Biochemist: The target is venom allergen 2 from Solenopsis fire ants: MKSFVLATCLLGFAQIIYADNKELKIIRKDVAECLRTLPKCGNQPDDPLARVDVWHCAMAKRGVYDNPDPAVIKERSMKMCTKIITDPANVENCKKVASRCVDRETQGPKSNRQKAVNIIGCALRAGVAETTVLARKK

The starting binder is a nanobody, numbered sequentially along its chain: EVQLVESGGGLVQAGGSLRLSCAASGSNYRMGLLRWYRQAPGKQRELVASISIGGLTFYVDSVKGRFTISRDNAENTLYLQMNSLKPEDTAVYYCWDLPAGYGSPAYWGQGTQVTVSS

This is the structural model for those sequences.
Amino acid sequence: MKSFVLATCLLGFAQIIYADNKELKIIRKDVAECLRTLPKCGNQPDDPLARVDVWHCAMAKRGVYDNPDPAVIKERSMKMCTKIITDPANVENCKKVASRCVDRETQGPKSNRQKAVNIIGCALRAGVAETTVLARKK
Amino acid sequence: EVQLVESGGGLVQAGGSLRLSCAASGSNYRMGLLRWYRQAPGKQRELVASISIGGLTFYVDSVKGRFTISRDNAENTLYLQMNSLKPEDTAVYYCWDLPAGYGSPAYWGQGTQVTVSS
């Protein structure tokens, strides 16, 4: 990659790449721990990143649901989109899905934990996981 | 209670086409996130394509432009149109569904063999 392009147009891009790489390592460790500690279900083989419980566990470890205010959950979910997705069009779709899923799933008398699980299920069924770098096999 | 049954596999020459179907059964069943996986002998099962509940599609690079995933929600059926088949596409193909209802586990089909001769 040419150095003058890195200095002008790609400074933000280079910063995003470094932050994504470090954050991705942390998130991958969280996913691995979640997979190890959560009970196995159903048929084999299972794709652990298609599991609502694995995604919920990993995002909870990153603090996405620490504050139950839907506005805060929405903000933190949208920030997570930028950390786990590299294609800009897919980042924007992830943000739209996150906003819709939070608005829909935080209504009513459900517990905060159930709301968070439902938000993740909503996002998975919308196909967001497929667009993440976490879904890629190393 | 819910069963996913694949059909449409078989033997085909390179360059040929096949259309796989996956029919779901069960009362009050609505398909959610749908995927096709495949497993070649001696290899791990790998994702091929997916289609979201809202119709958004994803394909792995090796099949882009050749395979088309689609769904018919009224018939609870998932399809994979496979064109320009190559010997490397030889595998058992499995459908997979994470149903729309919360709390449901994912379901796997039994698999259908696709063999592409050179």

Where do they meet?

Structural biologist: The structures and outcomes here are all computed, and none is measured at the bench. The binder covers a largely helical patch that includes the target's Ala50, Arg125, Ala126 and Glu130, along with loop residues Pro45 and Asp47. All three CDRs and some framework residues take part.

Biochemist: What happens with L33Q in CDR1 and S52T in CDR2?

Structural biologist: That mutant is predicted to bind worse than the start. Leu33 rests against the target's Glu130, whereas glutamine hydrogen-bonds to it and reaches Leu124 and Arg125. Thr52 keeps serine's contact with the target's Ala126. Despite gains elsewhere, the binder's Ile53 loses its packing and backbone hydrogen bond with the target's Arg125. That may be the cost, though neither mutation is isolated.

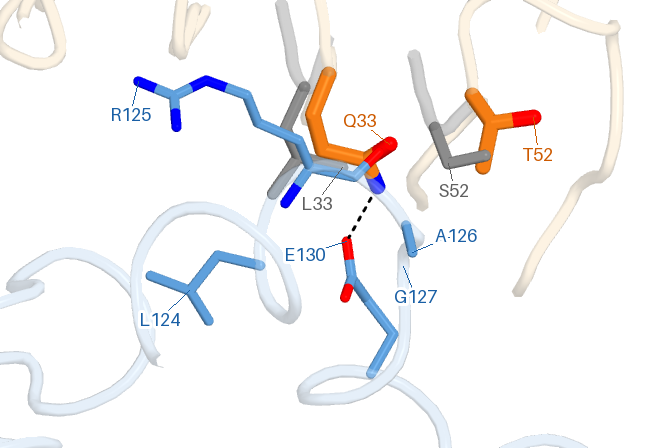
L33Q and S52T near the target's Arg125, Ala126 and Glu130, with old side chains gray, new ones orange and target residues blue. The close-ups each come from a single predicted structure, whose polar contacts are dashed; a bond that most other predictions lack is treated as absent in the text.

Biochemist: And S50W, in CDR2?

Structural biologist: It is predicted to be severely damaging. Ser50 sits against the target's Glu130 and hydrogen-bonds to it. With tryptophan, no reliable binding arrangement emerges, probably because the ring is too large for this spot.

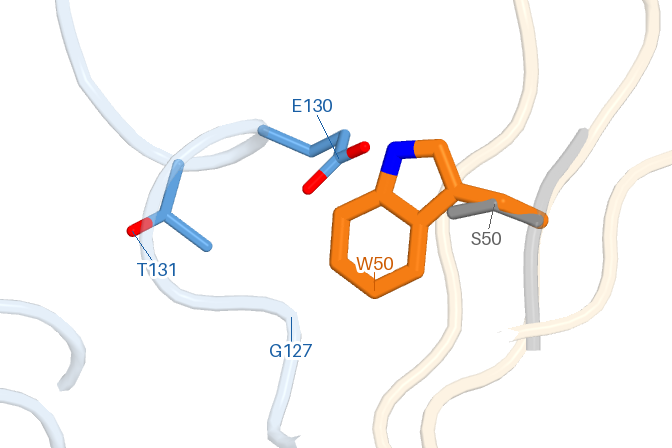
S50W with the target's Gly127, Glu130 and Thr131.

Biochemist: What about S50T?

Structural biologist: This one is predicted to bind better and becomes the incumbent. Threonine keeps the hydroxyl, the hydrogen bond and the packing with the target's Glu130. The contacts don't explain the gain, although the added methyl might fill space or steady the hydroxyl.

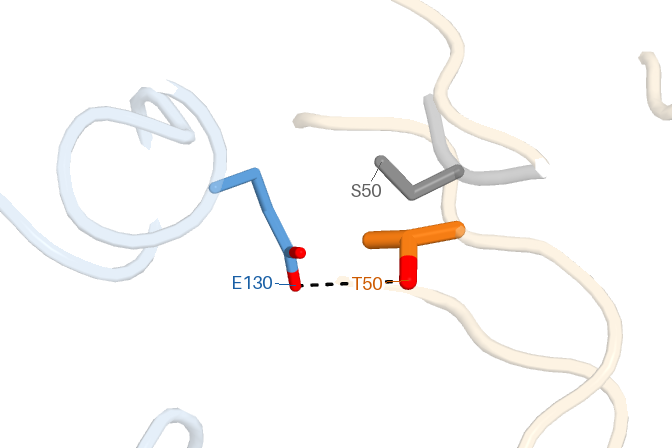
S50T beside the target's Glu130.

Biochemist: How does L56R, also in CDR2, fare?

Structural biologist: It is predicted to be advantageous, so it joins Thr50 in the incumbent. Leucine only grazes the target's Asn93 and Ala126, while the longer, polar arginine hydrogen-bonds to Asn90. The binder's Phe58 also picks up the target's Gly127, though Leu33 lets go of Arg125. Reaching a polar partner plausibly accounts for the gain.

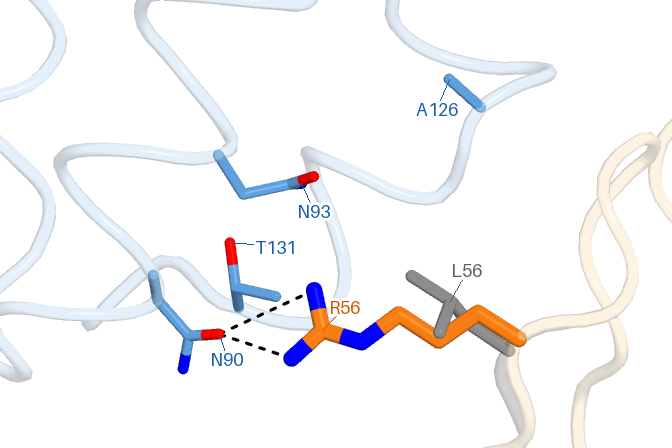
L56R among the target's Asn90, Asn93, Ala126 and Thr131.

Biochemist: What do Y102K and P105T do in CDR3?

Structural biologist: Together they are predicted to improve binding, and both are carried forward. Tyr102 hydrogen-bonds to the target's Glu105 and packs against it and Asn118; lysine gives that up and merely brushes Arg125. Binder position 105 has no lasting contact either way. However, the binder's Gly103 gains a backbone hydrogen bond to the target's Arg125, and Ser104 meets its Val52. The loop may settle better, but neither mutation can take the credit alone.

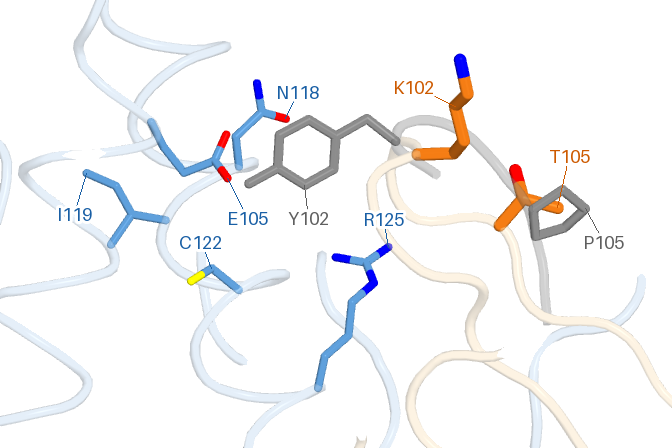
Y102K and P105T with the target's Glu105, Asn118 and Arg125.

Biochemist: What if T50S restores the serine?

Structural biologist: The mutant is predicted to bind worse than the incumbent, so threonine stays. Both residues hydrogen-bond to and pack against the target's Glu130. The binder's Leu33 gains a contact with the target's Leu124, but Arg35 loses its salt bridge to Asp47. The starting design has that bridge with serine, so its loss is at most a partial explanation.

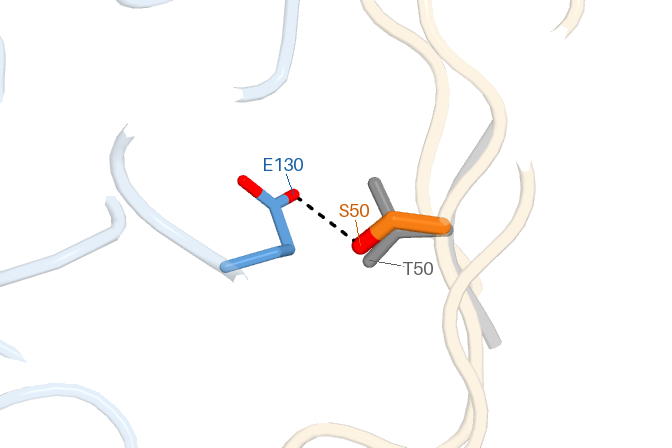
T50S beside the target's Glu130.

Biochemist: How about L98N, in CDR3?

Structural biologist: Predicted binding is much worse. Leu98 lies against the target's Val52 and Arg125, whereas asparagine hardly reaches Ala50 and Arg125. The backbone hydrogen bond from the binder's Gly103 to Arg125 also disappears. A nonpolar side chain seems to fill this space and support the loop in a way a small amide cannot.

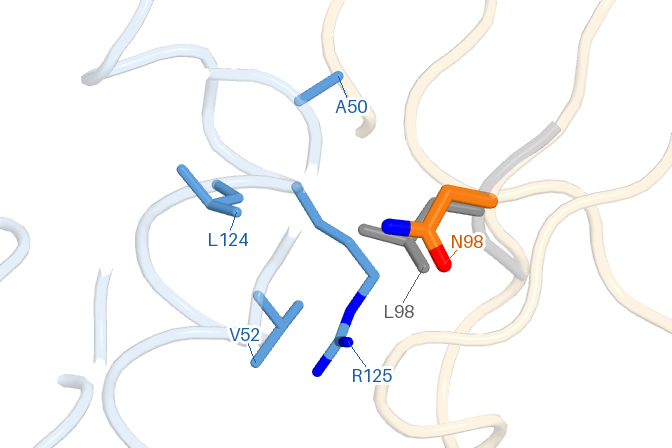
L98N with the target's Ala50, Val52, Leu124 and Arg125.

Biochemist: And F58I in CDR2 with K102E in CDR3?

Structural biologist: The pair is predicted to be highly damaging. Phe58 spans the target's Gly127, Glu130 and Thr131, but isoleucine retains only Glu130. Where Lys102 brushes the target's Arg125, glutamate forms a salt bridge with Lys110 and contacts Asn118, yet lies near the negative Glu105. Lost packing, charge repulsion or both could be responsible.

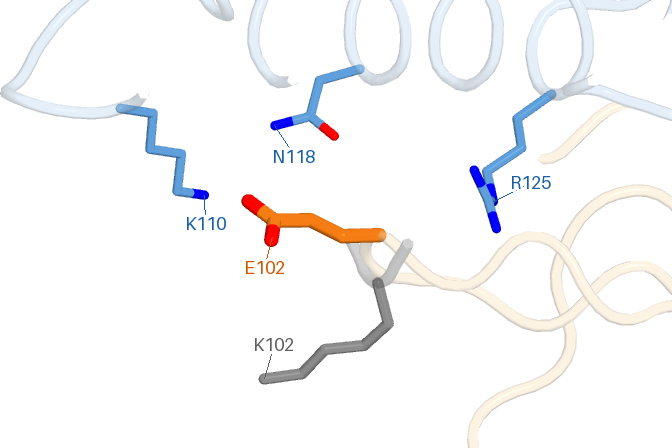
K102E with the target's Lys110, Asn118 and Arg125.

Biochemist: What comes of S52W in CDR2 with A100E in CDR3?

Structural biologist: This mutant is predicted to bind far worse. Ser52 simply rests on the target's Ala126; tryptophan hydrogen-bonds to that residue's backbone and spreads onto Gly127 and Glu130. Glu100, like alanine, scarcely meets the target's Arg125. The binder shifts, making some new contacts, but its Arg35 loses the target's Asp47 and its Ile53 loses Arg125. The bulky ring may displace it, although the glutamate could contribute.

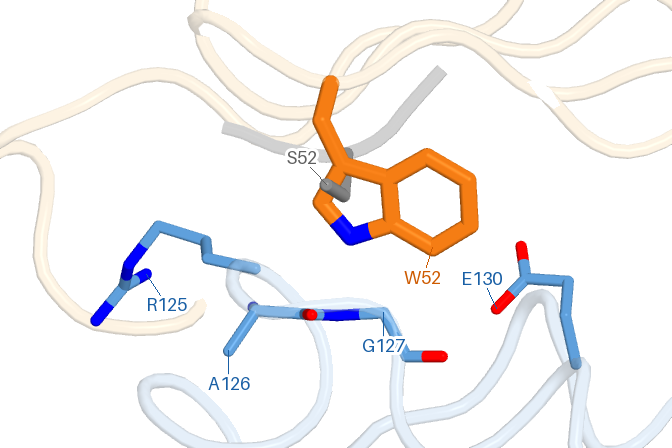
S52W with the target's Arg125, Ala126, Gly127 and Glu130.

Biochemist: What does A106E, in CDR3, do?

Structural biologist: It is predicted to do substantial damage. Ala106 has no stable partner. Glutamate contacts the target's Arg51 and hydrogen-bonds to the backbone of Val52, but comes close to the like-charged Asp53. Binder framework residues gain contacts with the target's Ala50, while Arg35 loses Asp47, Ser52 loses Ala126 and Ile53 loses its backbone bond to Arg125. The new contacts apparently fail to offset the repulsion and these losses.

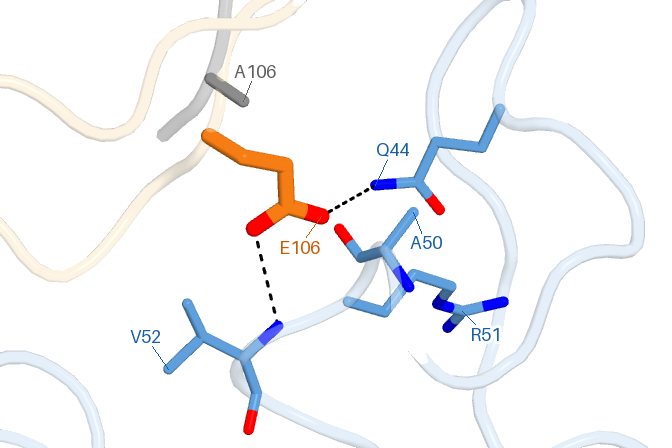
A106E with the target's Gln44, Ala50, Arg51 and Val52.

Biochemist: And S52E, in CDR2?

Structural biologist: The prediction is far worse binding. Serine fits against the target's Ala126, but with glutamate the complex has no dependable arrangement. A longer, negative side chain probably suits neither the tight space nor the target's nearby Glu130.

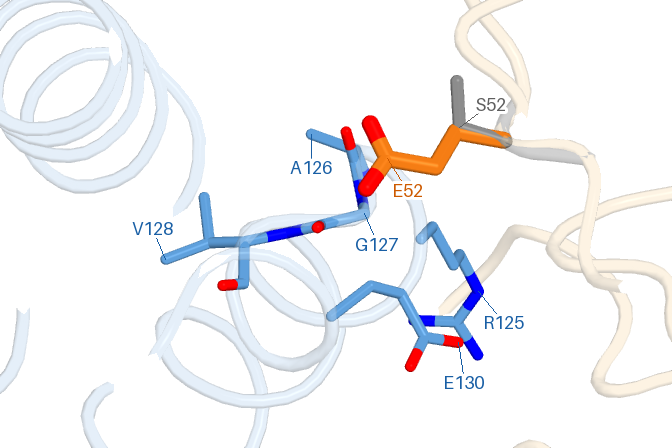
S52E laid onto the earlier design's pose, with the target's Arg125, Ala126 and Glu130.

Biochemist: How do L98R and K102P fare in CDR3?

Structural biologist: They are predicted to be very damaging together. Leu98 packs against the target's Val52 and Arg125, and Lys102 skims Arg125, but the mutant cannot be placed with confidence. Arginine might crowd or repel the target's Arg125, and proline might distort the loop. Their effects can't be separated.

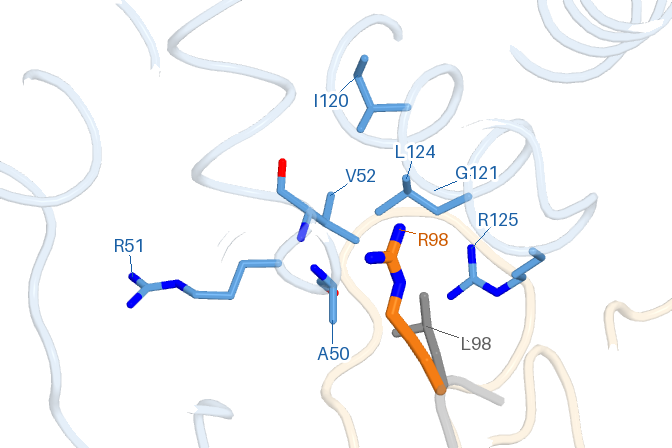
L98R laid onto the earlier design's pose, with the target's Val52, Leu124 and Arg125.

Biochemist: What about F58S, in CDR2?

Structural biologist: It is predicted to bind much worse. The ring's coverage of the target's Gly127, Glu130 and Thr131 shrinks to a glancing contact with Glu130. Since this is a single mutation, it suggests that the broad aromatic surface matters in itself.

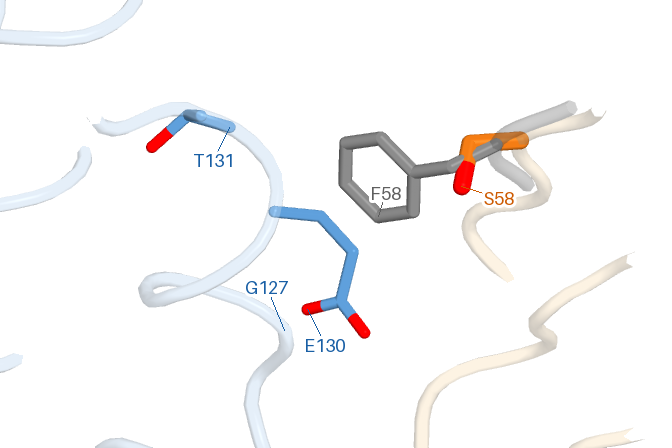
F58S with the target's Gly127, Glu130 and Thr131.

Biochemist: And A100Q, in CDR3?

Structural biologist: It is predicted to be tolerated, with binding about unchanged, so the incumbent stands. Both side chains make only marginal contact with the target's Arg125. The binder's Leu98 gains a backbone hydrogen bond to that arginine, without evident benefit.

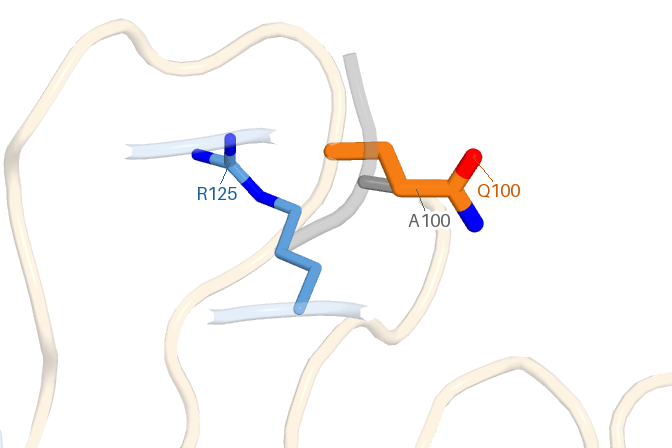
A100Q beside the target's Arg125.

Biochemist: What happens with L33Y, in CDR1?

Structural biologist: Binding is predicted to be worse. In the incumbent, Leu33 contacts the target's Arg125. Tyrosine adds Leu124 and Glu130, hydrogen-bonding to the latter. Other contacts form too, while the binder's Phe58 loses the target's Thr131. The contacts don't clearly explain the decline.

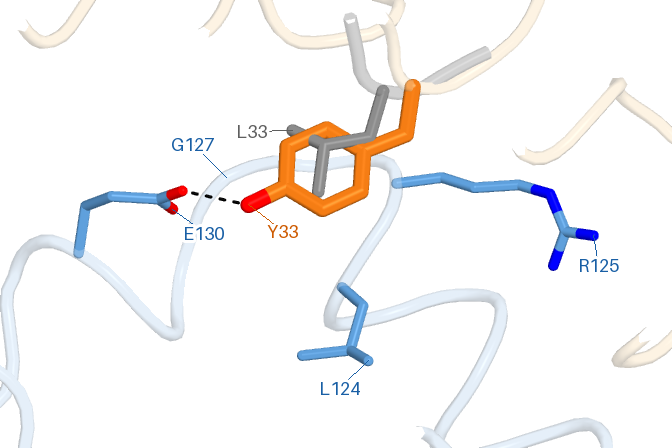
L33Y with the target's Leu124, Arg125, Gly127 and Glu130.

Biochemist: And R35D in CDR1 with G101N in CDR3?

Structural biologist: That mutant is predicted to bind far worse. Arg35 forms salt bridges with the target's Asp47 and Glu130, while Gly101 only skirts Arg125. With both replaced, no convincing complex appears. Putting a negative charge between those acids is the likelier cause, though losing glycine's flexibility may also matter.

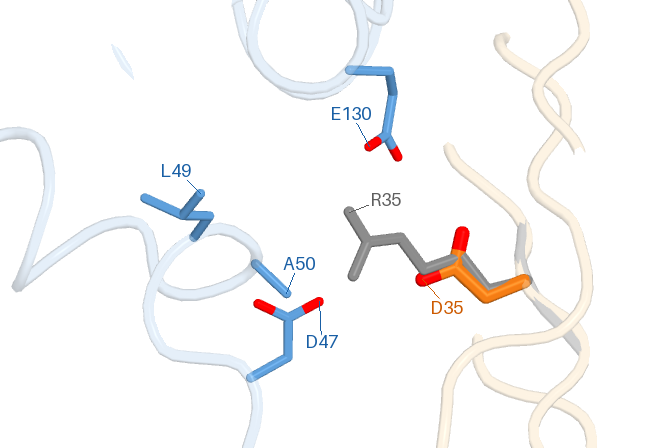
R35D laid onto the earlier design's pose, with the target's Asp47, Leu49, Ala50 and Glu130.

Biochemist: Which design comes out best overall?

Structural biologist: The one carrying S50T, L56R, Y102K and P105T. It is predicted to bind far better than the start, with a confidently modelled interface. Its sequence is: EVQLVESGGGLVQAGGSLRLSCAASGSNYRMGLLRWYRQAPGKQRELVATISIGGRTFYVDSVKGRFTISRDNAENTLYLQMNSLKPEDTAVYYCWDLPAGKGSTAYWGQGTQVTVSS

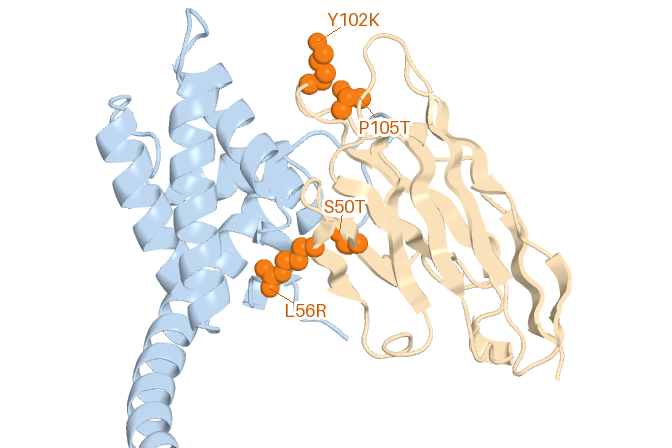
The whole final complex, with the target pale blue, the binder pale orange and side chains that differ from the start as orange spheres.

Biochemist: So what does this target want from a binder?

Structural biologist: Around the target's Asp47 and Glu130, the predictions favor a positive Arg35 bridging both acids and a small hydroxyl-bearing residue at binder position 50, preferably threonine. They favor a small Ser52 against the target's Ala126, a long polar Arg56 reaching Asn90, an aromatic Phe58 over Gly127, Glu130 and Thr131, and a nonpolar Leu98 against Val52 and Arg125.

The target's Arg125 is a hub, hydrogen-bonding to the binder's backbone at Ile53, Pro99 and Gly103. The binder's Tyr37, Trp96 and Trp108 cover the target's Asp47, Ala50 and Pro45, respectively. Lys102 and Thr105 are favored as a pair, position 100 accepts alanine or glutamine, and leucine remains the preference at 33.

The predictions argue against bulk at binder positions 50 and 52, a smaller side chain at 58, a polar one at 98, and negative charges near the target's acids. Added contacts are no guarantee: several mutants gain them, disturb the existing interface and are predicted to bind worse.